A helical histidine lay at the heart of this site on staphylobilin-producing heme oxygenase, where helices and a strand presented a nonpolar patch bordered by acidic residues. We followed replacements in a nanobody against it, each made in the best design so far, called the template. All structures and binding outcomes were computed, not measured.

Target sequence: MFVNIVQFPPVRKGKDEEFTKWFTWSNAVYEKFDGFISRRLLKPTRGKKNYAAIVEHESEETFMAMHLSDERQTAWEKVEPLLDGSPTPGFYEVIITSENK

Starting nanobody: QVQLVESGGGLVQAGGSLRLSCAASGRTISDYSMGWFRRAPGKEREFVATIYLPLDYTFYTDSVKGRFTISRDHAKNTVSLQMNSLRPEDTAVYYCAARRGGFILRKVSPYAYWGQGTRVTVSA

Structure prediction before any mutation:
């Protein structure tokens, strides 16, 4: 399982509602791709000011196919004006999962 | 506020090699994306290769995979394009481009800074 933990830059003043609406809308774009597992928006509760996201895919290859698509690029172009900078990816492989079920 | 200067272009026979360099000044580029684009006569700039410097993550257009290698120089603030097995269709002006952040940027519009280009001519 491939995981991307995304650190967003600050959302521009007054744009938080637009940003969260964009994230919700863009879920429909991302979830159509093969290998998509989940996508979550995180709001900081203490200390930090910036949003983060956790994106799970079956593999790095399926993640990269989504990332390189025209549909993802179009979705990104809509959010870029709302942000004061660019997101920072962090790539991980799941190596240990708790036993449940 | 970033200035880019390409070098290393020239005339080379098909099957030969060239190494292009892109020197950045004005700011440290350690958190930038850097890319190479090319413009053949009568065409628009097309994507060749990009590197996301924070992760050293590289991506190439299909026609150059296995022949071209983008890398950062350890001397820093410089990105290079090693071009091997050159073909006449690789003839173009090659441009270096940069922007802060951005992962795997394959299009012209996201890049904020551009060099003036270096000419590569591959003779049959």
């Amino acid at each position: 399982m491939f995981v991307n933990i995304v650190q967003f830059p600050p959302v521009r003043k007054g744009k938080d509602e637009e940003f969260t609406k964009w994230f919700t809308w863009s879920n429909a774009v991302y979830e159509k791709f093969d290998g998509f597992i989940s996508r979550r928006l995180l709001k900081p509760t203490r200390g930090k000011k910036n949003y983060a996201a956790i994106v799970e895919h079956e593999s790095e290859e399926t993640f990269m196919a989504m990332h390189l698509s025209d549909e993802r690029q179009t979705a990104w172009e809509k959010v870029e004006p709302l942000l004061d900078g660019s997101p920072t990816p962090g790539f991980y492989e799941v190596i240990i999962t708790s036993e449940n079920k | 506020q970033v200035q880019l200067v390409e070098s290393g272009g020239g005339l080379v026979q098909a099957g030969g090699s060239l190494r292009l360099s892109c020197a950045a000044s004005g700011r440290t580029i350690s958190d930038y994306s850097m890319g190479w684009f090319r413009r053949a006569p009568g065409k628009e700039r097309e994507f060749v290769a990009t590197i996301y410097l924070p992760l050293d993550y590289t991506f190439y257009t299909d026609s150059v995979k296995g022949r071209f290698t983008i890398s950062r120089d350890h001397a820093k603030n410089t990105v290079s394009l090693q071009m091997n097995s050159l073909r006449p269709e690789d003839t173009a002006v090659y441009y270096c481009a940069a922007r802060r952040g951005g992962f795997i940027l394959r299009k012209v519009s996201p890049y904020a800074y551009w060099g003036q280009g270096t000419r590569v001519t591959v003779s049959a």

Numbering ran sequentially along each chain, with no antibody scheme. Every replaced residue belonged to the nanobody.

## Candidate 1: Tyr52

Alanine went in place of Tyr52, a CDR2 residue resting against target Pro89. We expected weaker binding than the template's. No reliable pose emerged, but a methyl group probably could not cover the proline as the ring had.

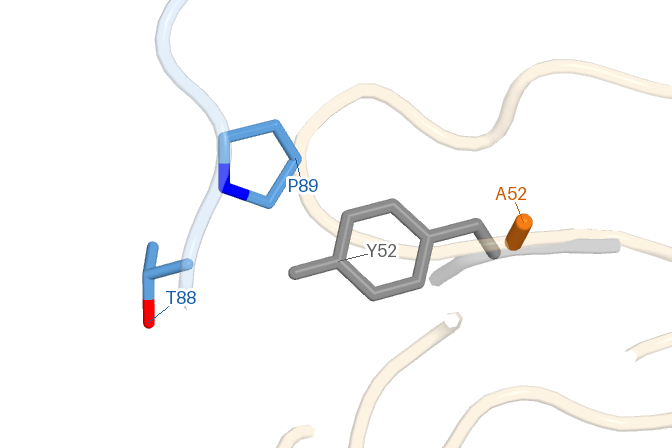
Alanine (orange) in place of Tyr52 (gray), overlaid on the template's pose beside target Thr88 and Pro89 (blue). These views use one predicted model apiece and draw its polar contacts as dashes; the description keeps to bonds found in a majority of the models.

## Candidate 2: Leu105

Glutamine went in place of Leu105, in CDR3, which had no lasting target contact. Predicted binding was stronger, and this became the template. Glutamine made no lasting contact either, so the contacts did not explain the gain.

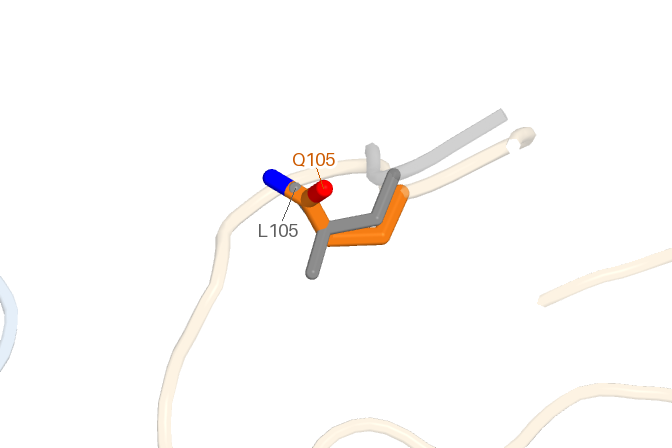
Glutamine in place of Leu105, with no target residue near enough to draw.

## Candidate 3: Leu55

Arginine went in place of Leu55, which leaned from CDR2 onto target Phe91. This variant was modelled as a far weaker binder and had no dependable pose. A long, charged side chain likely suited the aromatic surface poorly.

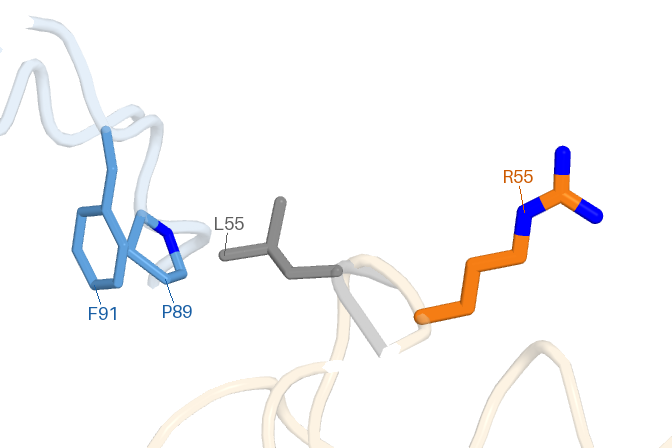
Arginine in place of Leu55, overlaid on the template's pose beside target Pro89 and Phe91.

## Candidate 4: Arg100 and Phe103

CDR3 received glutamate in place of Arg100, which grazed target Ser86, and tyrosine in place of Phe103. The phenylalanine nestled among target Met64, His67, Pro89 and Phe91, with a backbone hydrogen bond to His67. Together, the replacements shifted predicted binding sharply for the worse. No reliable pose resulted, and this candidate could not separate the charge reversal from the added hydroxyl.

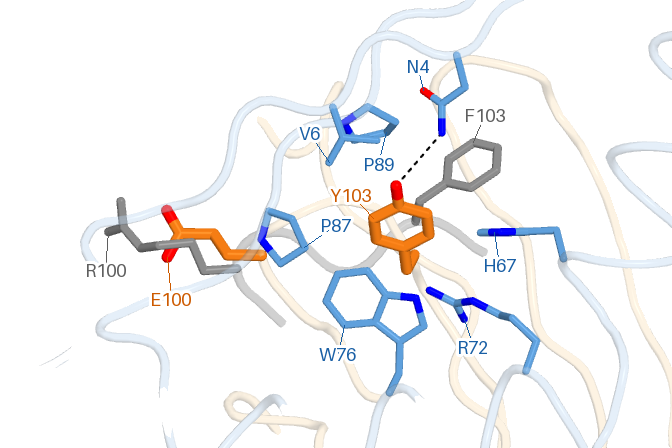
Tyrosine in place of Phe103 and glutamate in place of Arg100, with target residues including His67, Trp76 and Pro89.

## Candidate 5: Phe59

Tyrosine went in place of Phe59, a CDR2 residue lying against target Leu68. So edited, the nanobody was predicted to bind far more strongly, and it became the template. Tyrosine kept the Leu68 contact, while nanobody Ile104 gained a backbone hydrogen bond to target His67. The hydroxyl showed no target partner, so its effect may have been indirect.

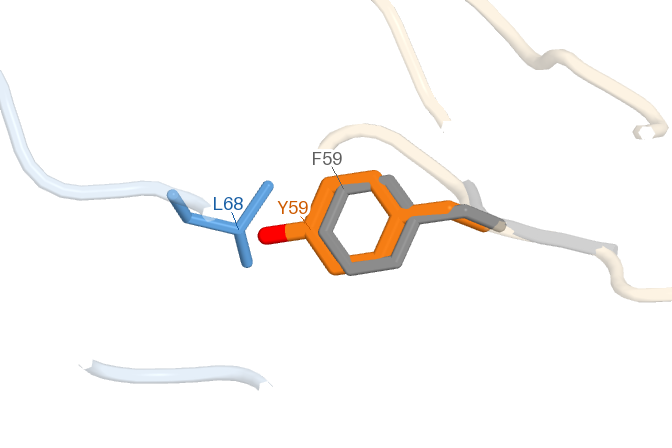
Tyrosine in place of Phe59, beside target Leu68.

## Candidate 6: Ser33 and Phe103

Threonine went in place of Ser33, a CDR1 residue without persistent target contact, and tyrosine in place of Phe103, seated among target Met64, His67, Pro89 and Phe91. The computed binding call was a large loss, with no trustworthy pose. Suspicion fell on the tyrosine shared with candidate 4, though neither pairing isolated it.

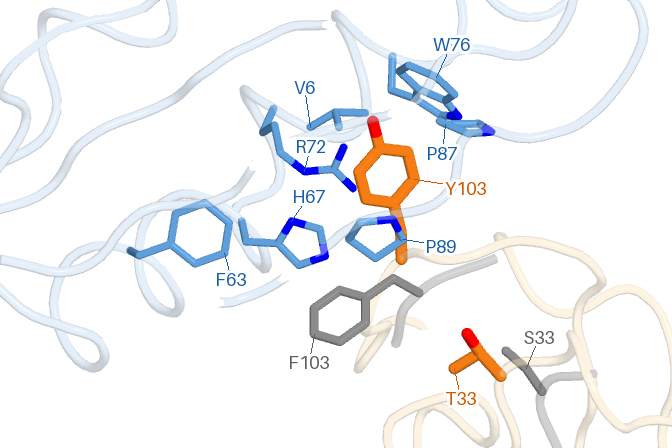
Tyrosine in place of Phe103 and threonine in place of Ser33, with target residues including Phe63, His67 and Pro89.

## Candidate 7: Gly102

Tyrosine went in place of Gly102, in CDR3, which only brushed target Ser86. We expected this variant to bind more weakly than the template. The tyrosine lay against target Trp76 and Glu80 and hydrogen-bonded to both. Nanobody Lys107 gained a salt bridge with target Asp70, while nanobody Arg99 lost its hydrogen bond to Ser86. The new contacts perhaps came at the cost of a loop shape that glycine allowed.

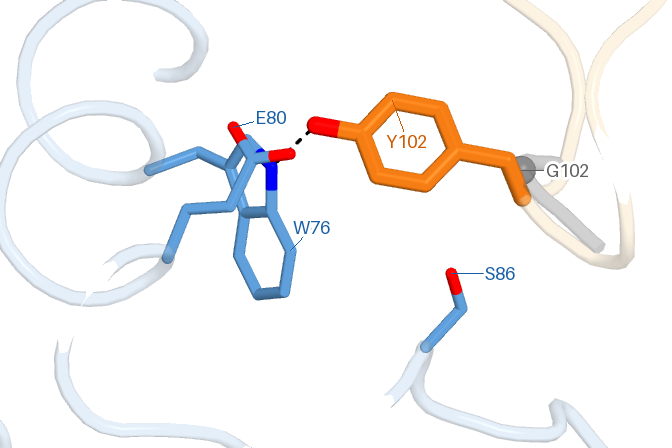
Tyrosine in place of Gly102, beside target Trp76, Glu80 and Ser86.

## Candidate 8: Phe103

Tyrosine alone went in place of Phe103, whose ring met target Met64, His67, Pro89 and Phe91. Predicted binding was far weaker, with no dependable pose. This replacement could therefore account for candidates 4 and 6, leaving its companions' effects unknown. The pocket probably lacked room or a bonding partner for a hydroxyl.

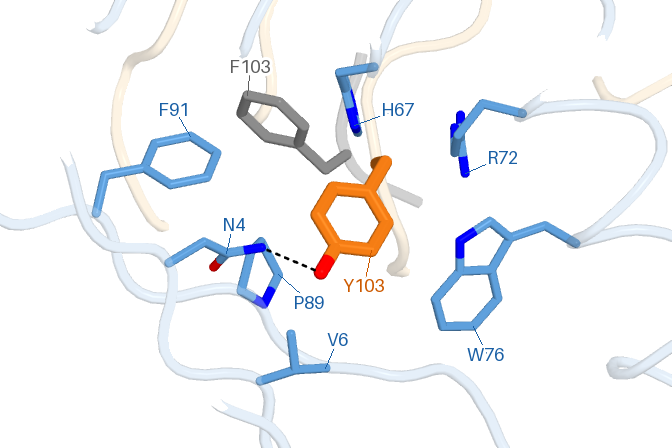
Tyrosine in place of Phe103, with target residues including His67, Pro89 and Phe91.

## Candidate 9: Tyr59 and Pro110

Histidine went in place of Tyr59, which touched target Leu68, and aspartate in place of Pro110, a CDR3 residue with no stable target contact. The variant was modelled as a stronger binder, and both replacements entered the template. Histidine still met Leu68, aspartate made no stable contact, and nanobody Lys107 gained a salt bridge with target Glu77. That charge pair may have helped, but neither replacement could be credited alone.

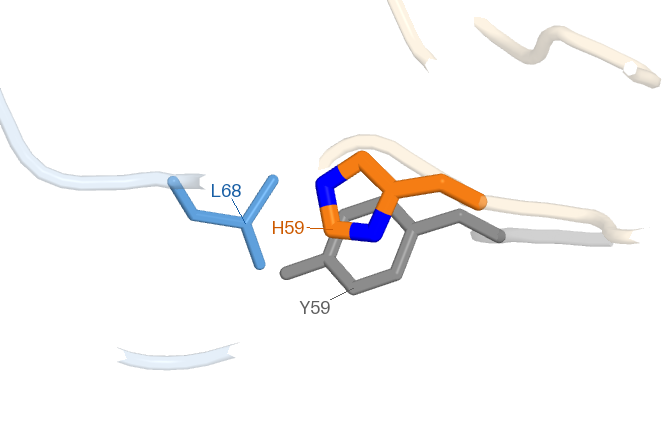
Histidine in place of Tyr59, beside target Leu68.

## Candidate 10: Phe103

Leucine went in place of Phe103, amid target Met64, His67, Pro89 and Phe91. The shift in predicted binding was large and unfavorable. Leucine kept the backbone hydrogen bond and the other contacts but no longer reached Met64, and nanobody Ile104 lost both its packing and its backbone bond with His67. The smaller side chain apparently underfilled the pocket and loosened its neighbor.

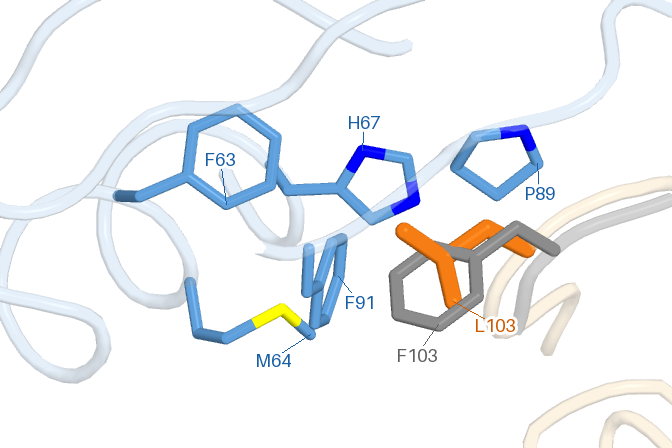
Leucine in place of Phe103, among target Phe63, Met64, His67, Pro89 and Phe91.

## Candidate 11: Tyr57

Leucine went in place of Tyr57, in CDR2, which lay against target Glu60, Met64 and Phe91 and hydrogen-bonded to Glu60. With this replacement, the nanobody was predicted to bind far less strongly. Leucine retained only Met64 and Phe91. Nanobody Ile104 lost its contact with target Met64 and its backbone bond to His67, and nanobody Lys107 left target Gln73. Removing the ring seemingly unsettled CDR3 too.

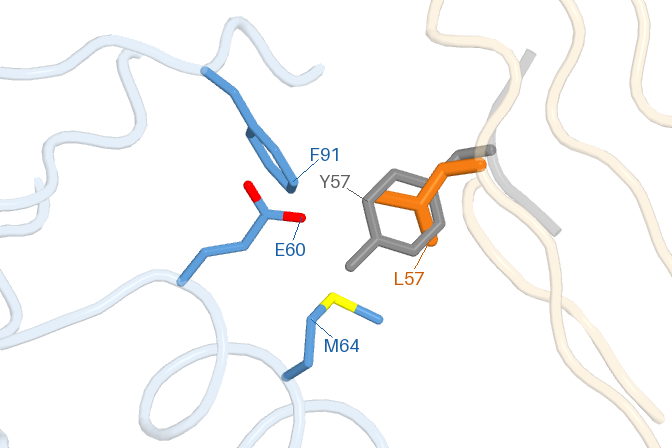
Leucine in place of Tyr57, beside target Glu60, Met64 and Phe91.

## Candidate 12: Phe103

Asparagine went in place of Phe103, which bridged the target's helical Met64 and His67 and its strand residues Pro89 and Phe91. The computed call was a heavy loss of binding. No reliable pose was found, and a small polar amide was probably ill suited to this largely nonpolar pocket.

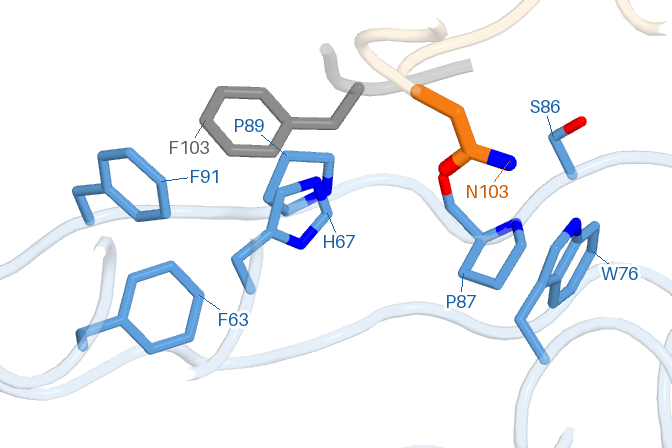
Asparagine in place of Phe103, overlaid on the template's pose, with target residues including His67, Pro89 and Phe91.

## Candidate 13: Tyr52

Phenylalanine went in place of Tyr52, which covered target Pro89. We expected binding to be weaker than the template's. The ring still met Pro89, so the contacts left the loss unexplained, although the comparison suggested some role for the hydroxyl.

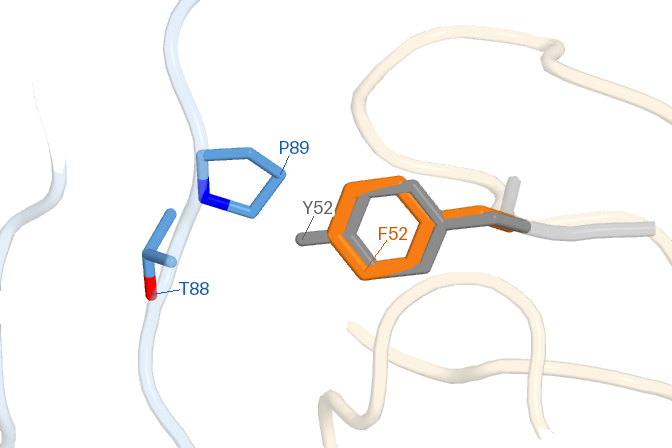
Phenylalanine in place of Tyr52, beside target Thr88 and Pro89.

## Candidate 14: Tyr52 and Phe103

Leucine went in place of Tyr52 and methionine in place of Phe103. Both rings had touched target Pro89, and the phenylalanine also met target Met64, His67 and Phe91. The variant showed far weaker predicted binding and no credible pose. Flexible chains likely substituted poorly for flat rings, but their separate effects were unresolved.

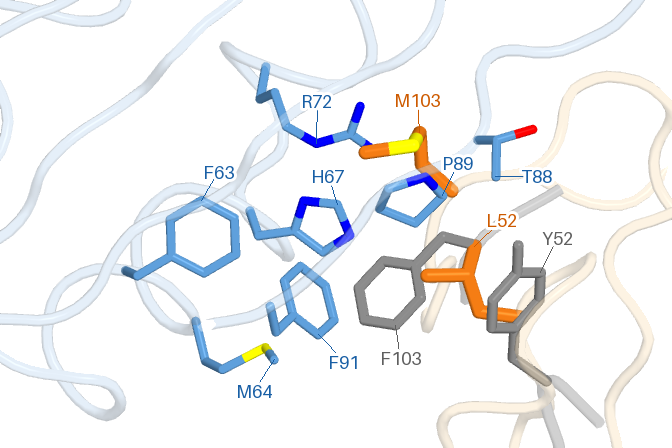
Methionine in place of Phe103 and leucine in place of Tyr52, with target residues including Met64, His67, Pro89 and Phe91.

## Candidate 15: Tyr57

Tryptophan went in place of Tyr57, which hydrogen-bonded to target Glu60 and rested against it, Met64 and Phe91. It was modelled as an about equally effective binder, and the template kept tyrosine. Tryptophan preserved the packing without the hydrogen bond. Nanobody Asp110 gained a hydrogen bond to target Gln73, while nanobody Lys107 lost its salt bridge with target Glu77. Set beside the leucine variant, this suggested that a broad aromatic face mattered more than the bond to Glu60.

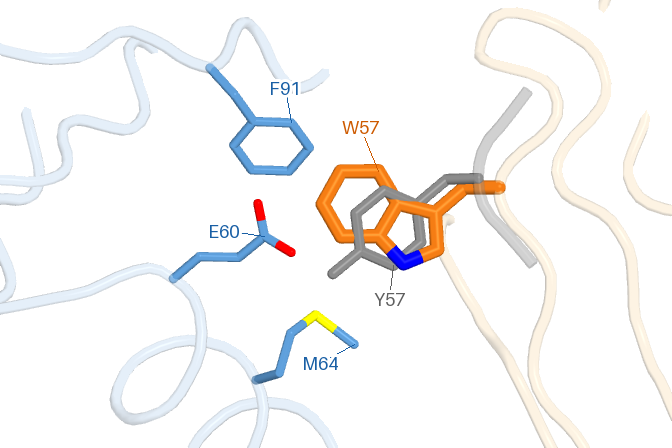
Tryptophan in place of Tyr57, beside target Glu60, Met64 and Phe91.

## Candidate 16: Gly102

Arginine went in place of Gly102, which skimmed target Ser86. In the template, it shifted predicted binding steeply downward and left no dependable pose. As with tyrosine here, a bulky side chain may have distorted the loop just before nanobody Phe103.

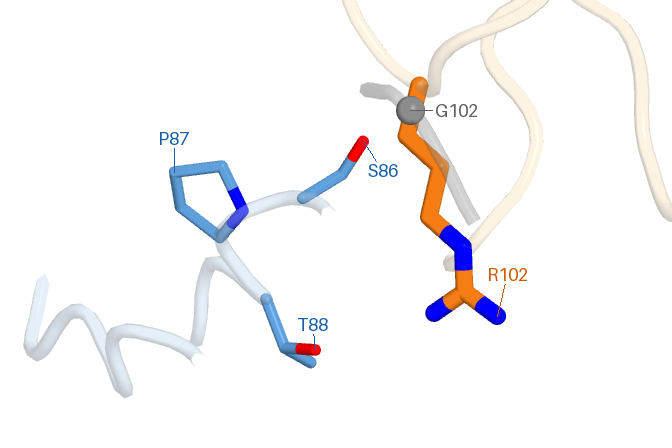
Arginine in place of Gly102, beside target Ser86, Pro87 and Thr88.

## The resulting design

Candidate 9 was the best overall, with far stronger predicted binding than the start and a confidently modelled interface. It carried histidine in place of Phe59, glutamine in place of Leu105 and aspartate in place of Pro110.

Final nanobody: QVQLVESGGGLVQAGGSLRLSCAASGRTISDYSMGWFRRAPGKEREFVATIYLPLDYTHYTDSVKGRFTISRDHAKNTVSLQMNSLRPEDTAVYYCAARRGGFIQRKVSDYAYWGQGTRVTVSA

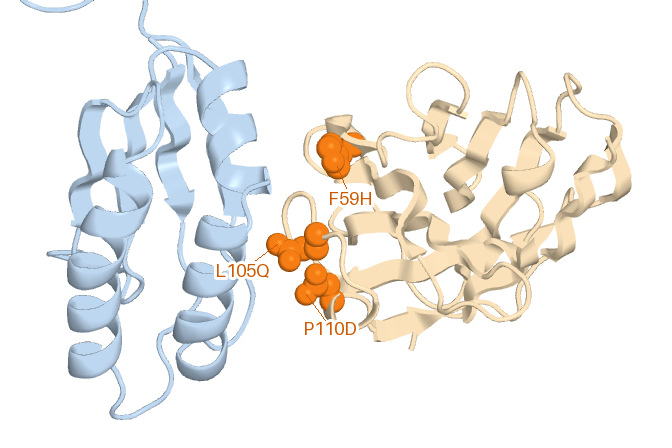
The final complex, with the target pale blue, the nanobody pale orange and side chains differing from the start as orange spheres.

## What the target wanted

The predictions favored phenylalanine at nanobody position 103, seated among target Met64, His67, Pro89 and Phe91, with glycine just before it. In CDR2 they favored tyrosine at 52 over target Pro89, leucine at 55 against Phe91, and tyrosine or tryptophan at 57. At 59, facing target Leu68, tyrosine outranked phenylalanine, and histidine paired with Asp110 did better still. Glutamine was preferred to leucine at 105.

Unvaried nanobody residues completed the modelled interface: Arg99 hydrogen-bonded to target Ser86, the Ile104 backbone to target His67, and Arg106 to the backbone of target Leu68, while Lys107 paired with target Glu77.

The predictions disfavored tyrosine, leucine or asparagine at 103, bulk at 102, arginine at 55, leucine at 57 and any trimming of Tyr52 that was tried. Close aromatic fit appeared to matter more than simply adding contacts.